Designing a minibinder against an arginine repressor

This site asks a binder to hold a long loop in which acidic residues give way to leucines and prolines, along with the largely nonpolar faces of nearby helices. Charged groups, greasy side chains and exposed backbone all need suitable partners. The target was the arginine repressor of an unclassified Gemmatimonadota bacterium, and the binder was a helical protein of 92 residues. Every verdict on binding here, like every structure, was computed rather than measured.

Target sequence: MKAKRHAAILQLVRDHQIPNQERLRELLEKEGFEVTQATLSRDMRDLGLIKATADDGTHYYATQDDELLPAPQLAPLVPSLLLRSDSVGTFLVLRTPTGSASALAAALDHENWPEVIGSIAGDDTVLLICKNVPDRQKLARRIAELAGRGR

Starting binder: SKMEVLEYVRRMLRKGYRVLERKGLASKLVKEVFDYAFSILDKIERSSRDGVVQAFRVFYLAWMFAKEVVKTKSDKAADKYLKLLRKIEGEV

Co-folded model of the target and the binder:
């Protein structure tokens, strides 16, 4: 019951610009969910709904995921942007086509892998810095797997 | 493949633009930047060249532009990103 109601709330918020809690309650009733305002307020808090602002200044409910800009993801980028990788001690050096290192580095940052303590991107090179050789070897394996080698 | 990359990038651009719309930040200039980014993807699709690298660079620039719009609540960066996108288009 609660899980089905939460799924309905999420779907309604994604499908409509819902400006206030009463409107959301009305739409829920059309879907067969009869709830008090107190219950709905608690559900919205549990789901992490936030108020966003439309172009005309009106407010509407959204999830936090709907309000996040989609960052470059590493998995789609590596097969196309990774030309080669080389290891030196605790460093992993990635080479990219001209102008592409920043995109790859941004995707790596988004992954937030603990093996990487820092990185620097040039125009065609990303330097990845690891704490020790085992971490660098683990990082190299993660990247090789994304390149589609599966080894 | 080229078409899988283009589909991914178009999806990400649409999501990014929708985020700006929901935040009330999709000005006329913001729309122009995104429309131009989509037009480069269309040119890549029509080209006999691969263009996958350029598609990802288009995505990265649009994402950087969108971040700046959210941070500043302003479209003042639009001309800068249009110039950068034009350079990528010239490579296609």
């Amino acid at each position: 019951m609660k899980a089905k109601r939460h799924a309905a709330i999420l779907q309604l918020v994604r499908d409509h610009q819902i400006p206030n809690q009463e409107r959301l309650r009305e739409l829920l009733e059309k879907e067969g969910f009869e709830v008090t305002q107190a219950t709905l307020s608690r559900d919205m808090r549990d789901l992490g709904l936030i108020k966003a602002t439309a172009d005309d200044g009106t407010h509407y409910y959204a999830t936090q995921d709907d309000e996040l800009l989609p960052a470059p993801q590493l998995a789609p980028l590596v097969p196309s942007l990774l030309l080669r990788s080389d290891s030196v001690g605790t460093f992993l050096v990635l080479r990219t086509p001209t102008g592409s290192a920043s995109a790859l580095a941004a995707a790596l940052d988004h992954e937030n892998w603990p093996e990487v303590i820092g990185s620097i991107a040039g125009d065609d090179t990303v330097l990845l810095i690891c704490k020790n050789v085992p971490d660098r070897q683990k990082l190299a394996r993660r990247i090789a797997e994304l390149a589609g080698r599966g080894r | 493949s080229k078409m899988e990359v283009l589909e991914y990038v178009r999806r990400m651009l649409r999501k990014g633009y929708r985020v700006l719309e929901r935040k009330g930040l999709a000005s006329k200039l913001v729309k122009e930047v995104f429309d131009y980014a989509f037009s480069i993807l269309d040119k890549i699709e029509r080209s006999s060249r691969d263009g996958v690298v350029q598609a990802f660079r288009v995505f990265y620039l649009a994402w950087m532009f969108a971040k700046e719009v959210v941070k500043t609540k302003s479209d003042k960066a639009a001309d800068k990103y249009l110039k950068l996108l034009r350079k990528i288009e010239g490579e296609v």

The binder's first helix followed the target from Asp66 to Pro76, while its third helix met the same loop and the surfaces around target Leu81 and Ala103. Each step mutated the parent sequence, meaning the best design up to that point.

The first step, A66L, enlarged a third-helix alanine that rested against target Leu69. Predicted binding was greatly reduced. The binder could no longer be placed reliably, which suggested too little room for a leucine so close to the loop.

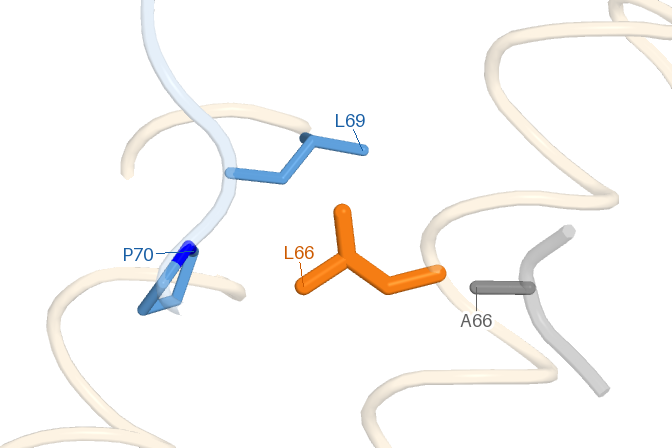
A66L beside target Leu69 and Pro70, with the old side chain gray, the new one orange and target residues blue. These views use one predicted model apiece and draw its polar contacts as dashes; a bond that most other predictions lack is treated as absent in the text.

K15G removed a first-helix lysine that only grazed target Pro70. The variant was predicted to bind better and became the parent sequence. Glycine also made little contact, but its neighbors shifted: binder Arg22 moved its salt bridge from target Asp66 to Glu67, binder Leu20 met target Leu69, and binder Lys23 hydrogen-bonded to the backbone of target Gln64. Losing the lysine may have let this stretch of helix settle more favorably along the loop.

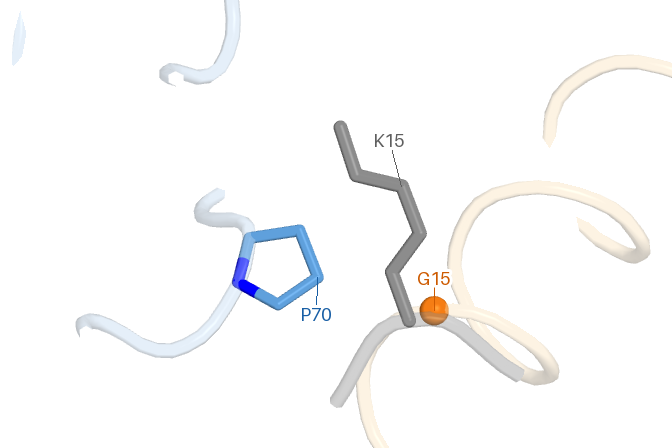
K15G beside target Pro70.

R22W put tryptophan in place of the first-helix arginine now paired with target Glu67. This design was expected to be a weaker binder. Tryptophan found no lasting partner, and binder Leu20 lost its contact with target Leu69. A neutral ring was probably a poor substitute for a flexible, positive side chain beside this acidic patch.

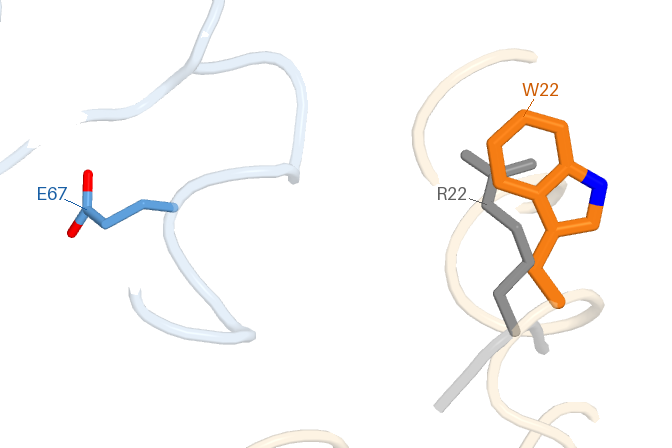
R22W beside target Glu67.

The next step combined R22H, at the same salt bridge, with F56L, at a third-helix phenylalanine lying against target Pro76, Leu77, Ser80 and Leu81. The pair was predicted to bind far worse. Histidine touched target Ala52, Asp66 and Glu67 and hydrogen-bonded to target Tyr60 and Glu67, but formed no salt bridge. Leucine kept only target Leu77 and Leu81. The lost charge and the reduced nonpolar coverage could both have contributed.

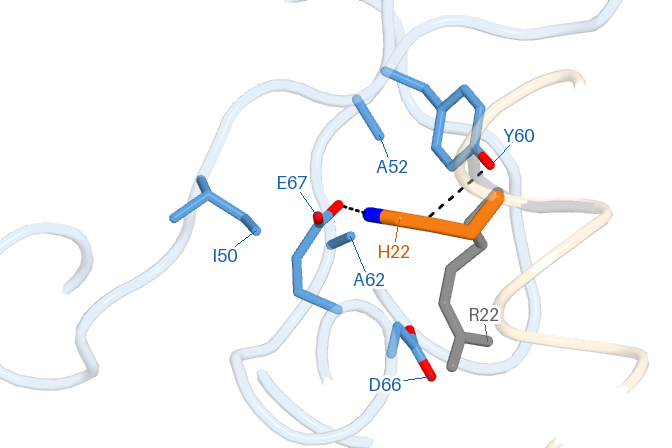
R22H among target Ile50, Ala52, Tyr60, Ala62, Asp66 and Glu67, with the old binder overlaid on the new pose.

Y8F and R57K came together. Binder Tyr8, in the first helix, hydrogen-bonded to the backbone and side chain of target Gln73 and leaned on Pro76, while binder Arg57, in the third, touched target Gly99. Predicted binding was sharply reduced, and no dependable complex emerged. Phenylalanine lacks the hydroxyl needed for those hydrogen bonds, a plausible cause, although the lysine's effect could not be separated out.

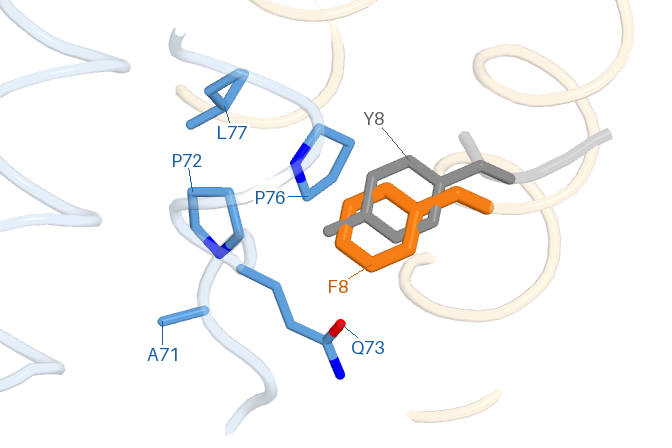
Y8F beside target Ala71, Pro72, Gln73, Pro76 and Leu77.

M12Q exchanged a first-helix methionine, in contact with target Pro70 and Gln73, for a polar residue of similar length. The result was expected to be a much weaker binder. Its position on the target was uncertain. Among the side chains surrounding it in this parent sequence, the amide may have been poorly compensated for giving up water.

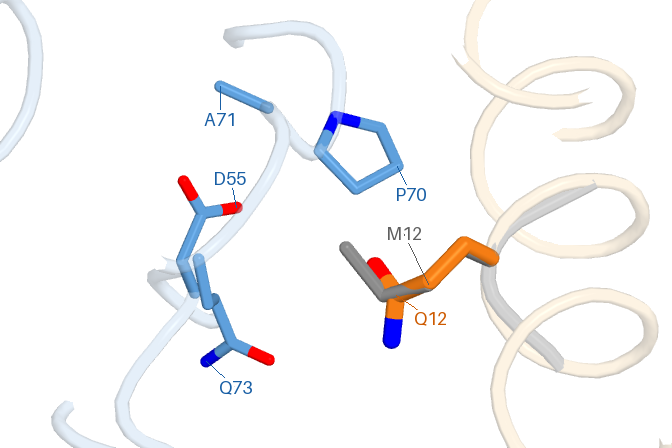
M12Q overlaid on the earlier pose, beside target Asp55, Pro70, Ala71 and Gln73.

F56L was then made alone, replacing the ring that spanned target Pro76, Leu77, Ser80 and Leu81. It was predicted to bind far worse, with no convincing bound arrangement. This mutation was therefore damaging in the model even without R22H. Leucine is hydrophobic too, so the patch seemed to need the breadth or flatness of the ring.

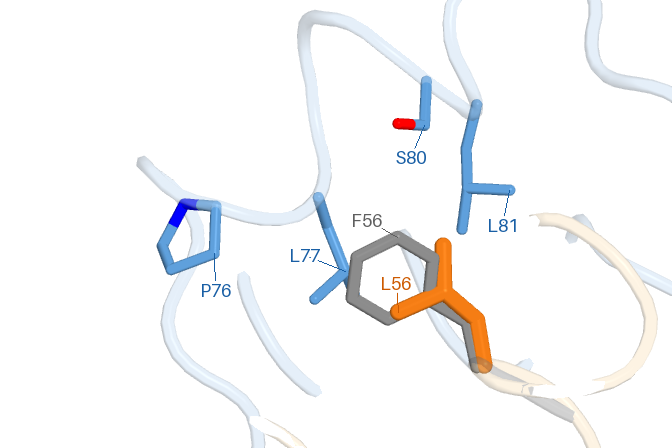
F56L overlaid on the earlier pose, beside target Pro76, Leu77, Ser80 and Leu81.

F56N offered the same target patch a small amide in place of the phenylalanine. Predicted binding was greatly reduced, and the new contacts could not be trusted. Asparagine gives up both size and hydrophobicity, making it an unlikely partner for the target's leucines.

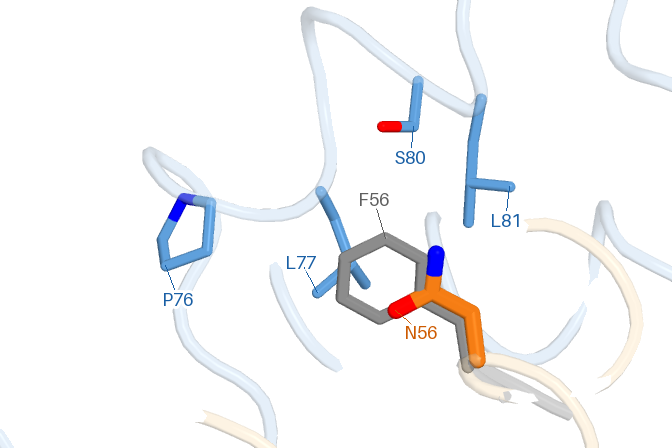
F56N overlaid on the earlier pose, beside target Pro76, Leu77, Ser80 and Leu81.

R18K altered a first-helix arginine that had no consistent contact with the target. Predicted binding was essentially unchanged, and the parent sequence was retained. Lysine also stayed clear of the target, so this charge-preserving exchange probably had little to disturb.

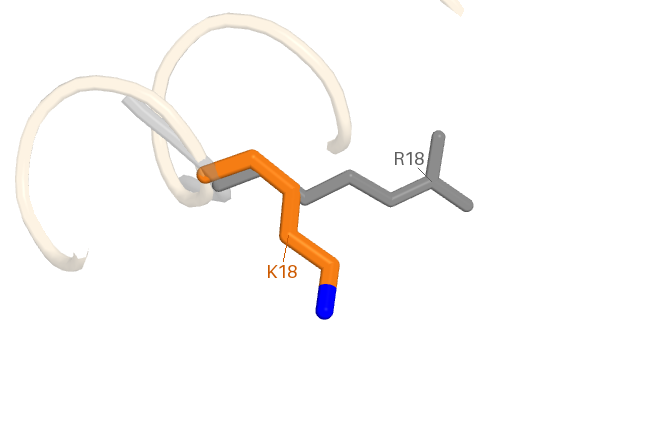
R18K, with no target residue near enough to draw.

A66W placed the largest side chain where the binder's alanine met target Leu69. The variant was expected to be a far weaker binder. No clear docking geometry was found. As with leucine, the added bulk probably kept the third helix from approaching the loop.

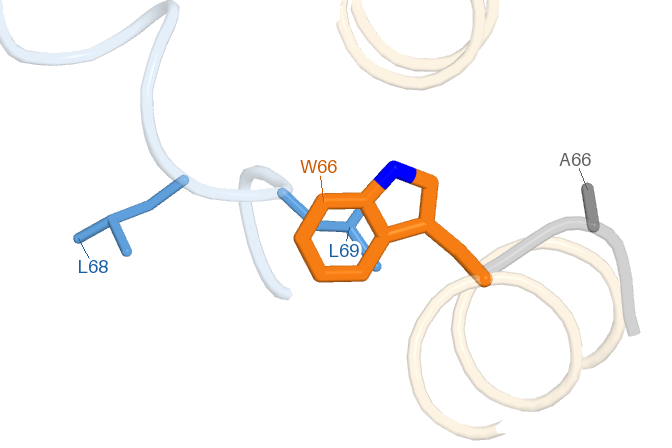
A66W beside target Leu68 and Leu69.

F56M and F59W changed two third-helix rings at once, the first on the patch around target Leu77 and the second against target Ala71 and Pro72. This design was predicted to bind much worse, and its placement was unresolved. Methionine may have covered the patch poorly, as the other replacements seemed to, or tryptophan may have crowded the loop.

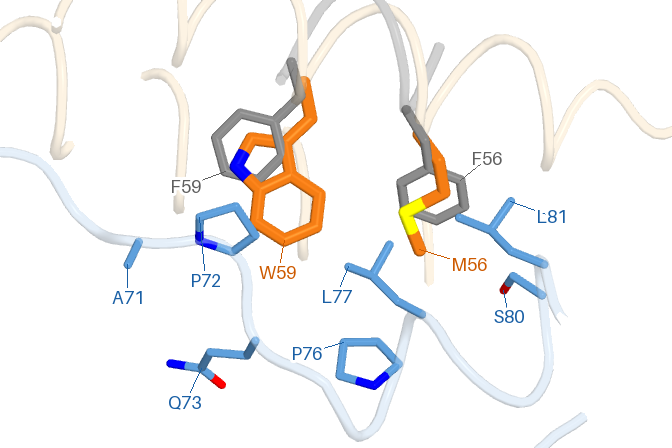
F56M and F59W beside target Ala71, Pro72, Gln73, Pro76, Leu77, Ser80 and Leu81.

V19Q and V53Q replaced two binder valines. Val19, in the first helix, touched target Glu67 and Leu69, and Val53, in the third, touched target Leu81 and Pro97. Predicted binding was severely reduced, leaving no credible model of the complex. Longer, polar side chains probably disrupted compact nonpolar contacts, though either mutation might have accounted for most of the loss.

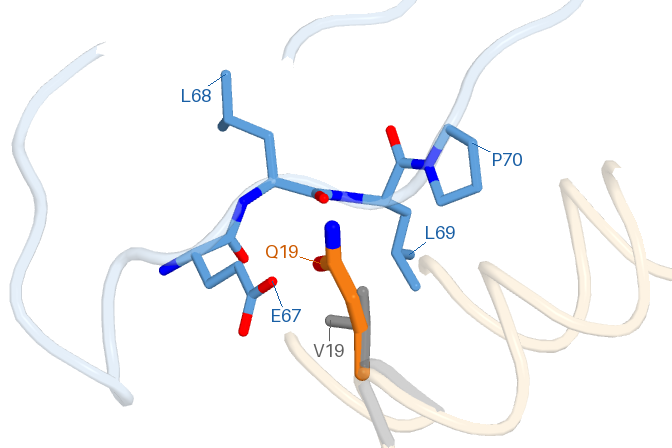
V19Q overlaid on the earlier pose, beside target Glu67, Leu68, Leu69 and Pro70.

G15M restored a long side chain where the binder's glycine skimmed target Pro70. It was predicted to bind about as well as the parent sequence, so glycine stayed. Methionine made fuller contact with that proline to no evident advantage. Since bulk was tolerated, the earlier gain may have come from removing lysine's charge more than from glycine's small size.

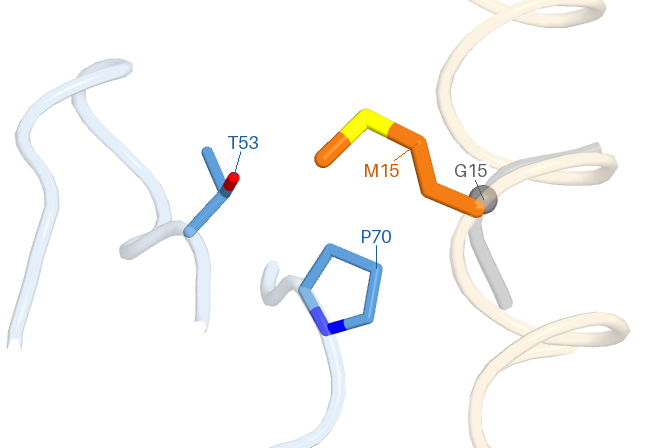
G15M beside target Thr53 and Pro70.

W63I shrank a third-helix tryptophan that reached target Ala71 and Pro72 in the loop as well as target Ala106 and His110. The outcome was a large reduction in predicted binding. The binder had no well-defined position, probably because isoleucine could not bridge those two parts of the target as the broad indole had.

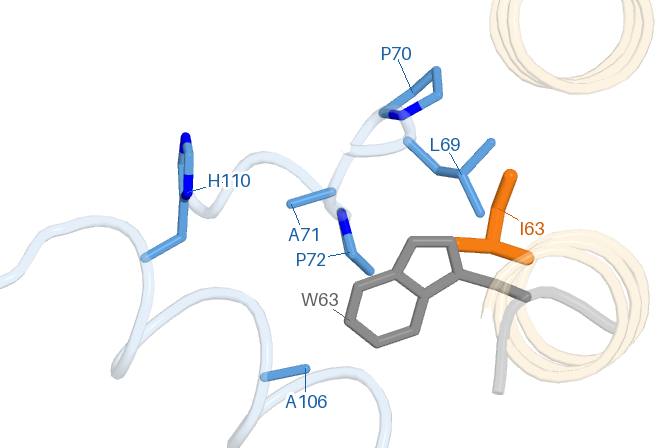
W63I among target Leu69, Pro70, Ala71, Pro72, Ala106 and His110.

Y8F and M12F put phenylalanines in place of the tyrosine bonded to target Gln73 and the methionine lying on target Pro70 and Gln73. The double mutant was expected to be a much weaker binder and gave no reliable contacts. Both designs containing Y8F had now fared badly, consistent with a role for the hydroxyl, but a rigid ring at binder position 12 could also have interfered.

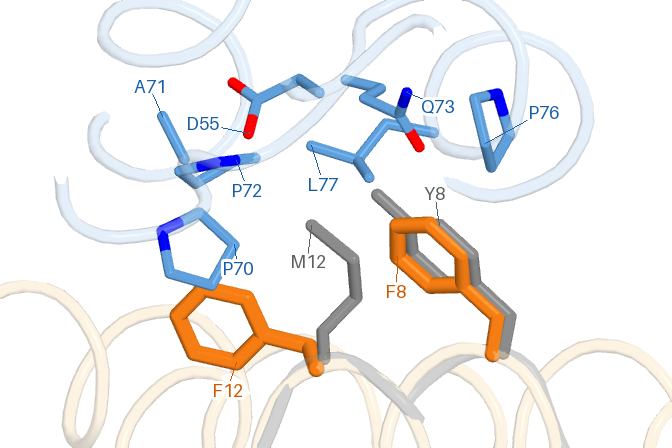
Y8F and M12F overlaid on the earlier pose, beside target Asp55, Pro70 to Gln73, Pro76 and Leu77.

A66K introduced a flexible, charged side chain at the alanine facing target Leu69. It was predicted to bind far worse, with no settled fit to the target. Aliphatic, aromatic and charged replacements had all behaved alike, pointing to size as the likely shared problem.

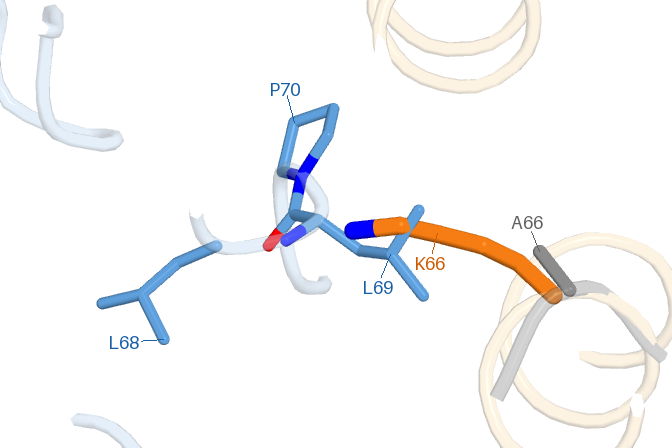
A66K overlaid on the earlier pose, beside target Leu68, Leu69 and Pro70.

M12Q and F59E together made two loop-facing binder residues polar: the methionine on target Pro70 and Gln73, and the phenylalanine on target Ala71 and Pro72. Predicted binding was improved, and both mutations entered the parent sequence. Binder Gln12 hydrogen-bonded to the backbone of target Ala71, while binder Glu59 still lay against target Pro72. Binder Arg22 gained contacts with target Tyr60 and Asp66, including a hydrogen bond to the latter's backbone. Binder Tyr8 lost its bond to the side chain of target Gln73, and the contacts that binder Leu20 and Lys23 had gained with K15G disappeared.

Because M12Q alone had been strongly unfavorable, its effect depended on binder position 59. Replacing the ring with glutamate may have given the glutamine room, or a more polar setting, in which to reach the target backbone. F59E was never tried alone.

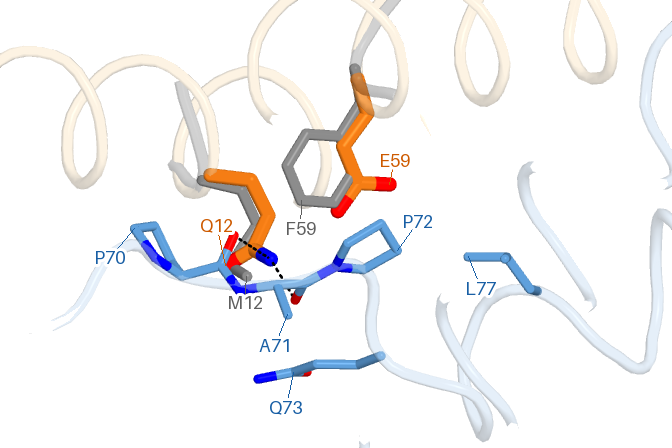
M12Q and F59E beside target Pro70, Ala71, Pro72, Gln73 and Leu77, with the old binder overlaid on the new pose.

The best design overall carried M12Q, K15G and F59E. It was predicted to bind far better than the starting binder, and its interface was modelled with confidence.

Final binder: SKMEVLEYVRRQLRGGYRVLERKGLASKLVKEVFDYAFSILDKIERSSRDGVVQAFRVEYLAWMFAKEVVKTKSDKAADKYLKLLRKIEGEV

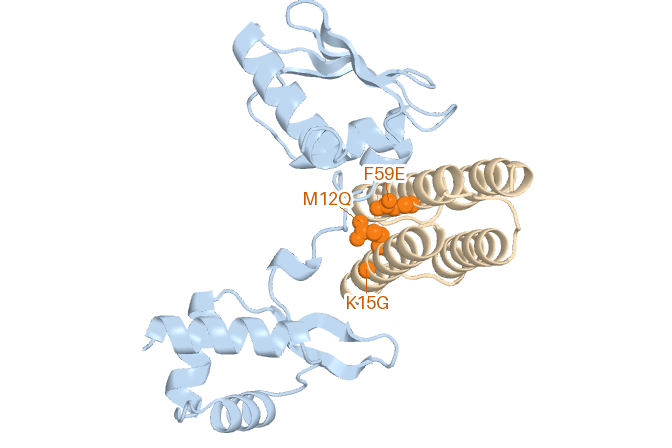
The final complex, with the target pale blue, the binder pale orange and side chains that differ from the start as orange spheres.

For this target, the predictions favored broad aromatic side chains on the binder's third helix: Phe56 over target Pro76, Leu77, Ser80 and Leu81, and Trp63 between target Pro72 and Ala106. They also favored a small alanine at binder position 66, against target Leu69, and a positive Arg22 beside target Asp66 and Glu67. Binder Tyr8, Val19 and Val53 appeared worth keeping, on the evidence of paired mutations only. Binder Lys23, Tyr60 and Lys67 also made contacts but were never varied.

Along the loop, the preferred arrangement was binder Gln12 bonding to the target backbone with Glu59 alongside, and an uncharged glycine or methionine at binder position 15. The predictions argued against adding bulk at binder position 66, shrinking the rings at 56 or 63, removing the charge at 22, or introducing Gln12 while Phe59 remained.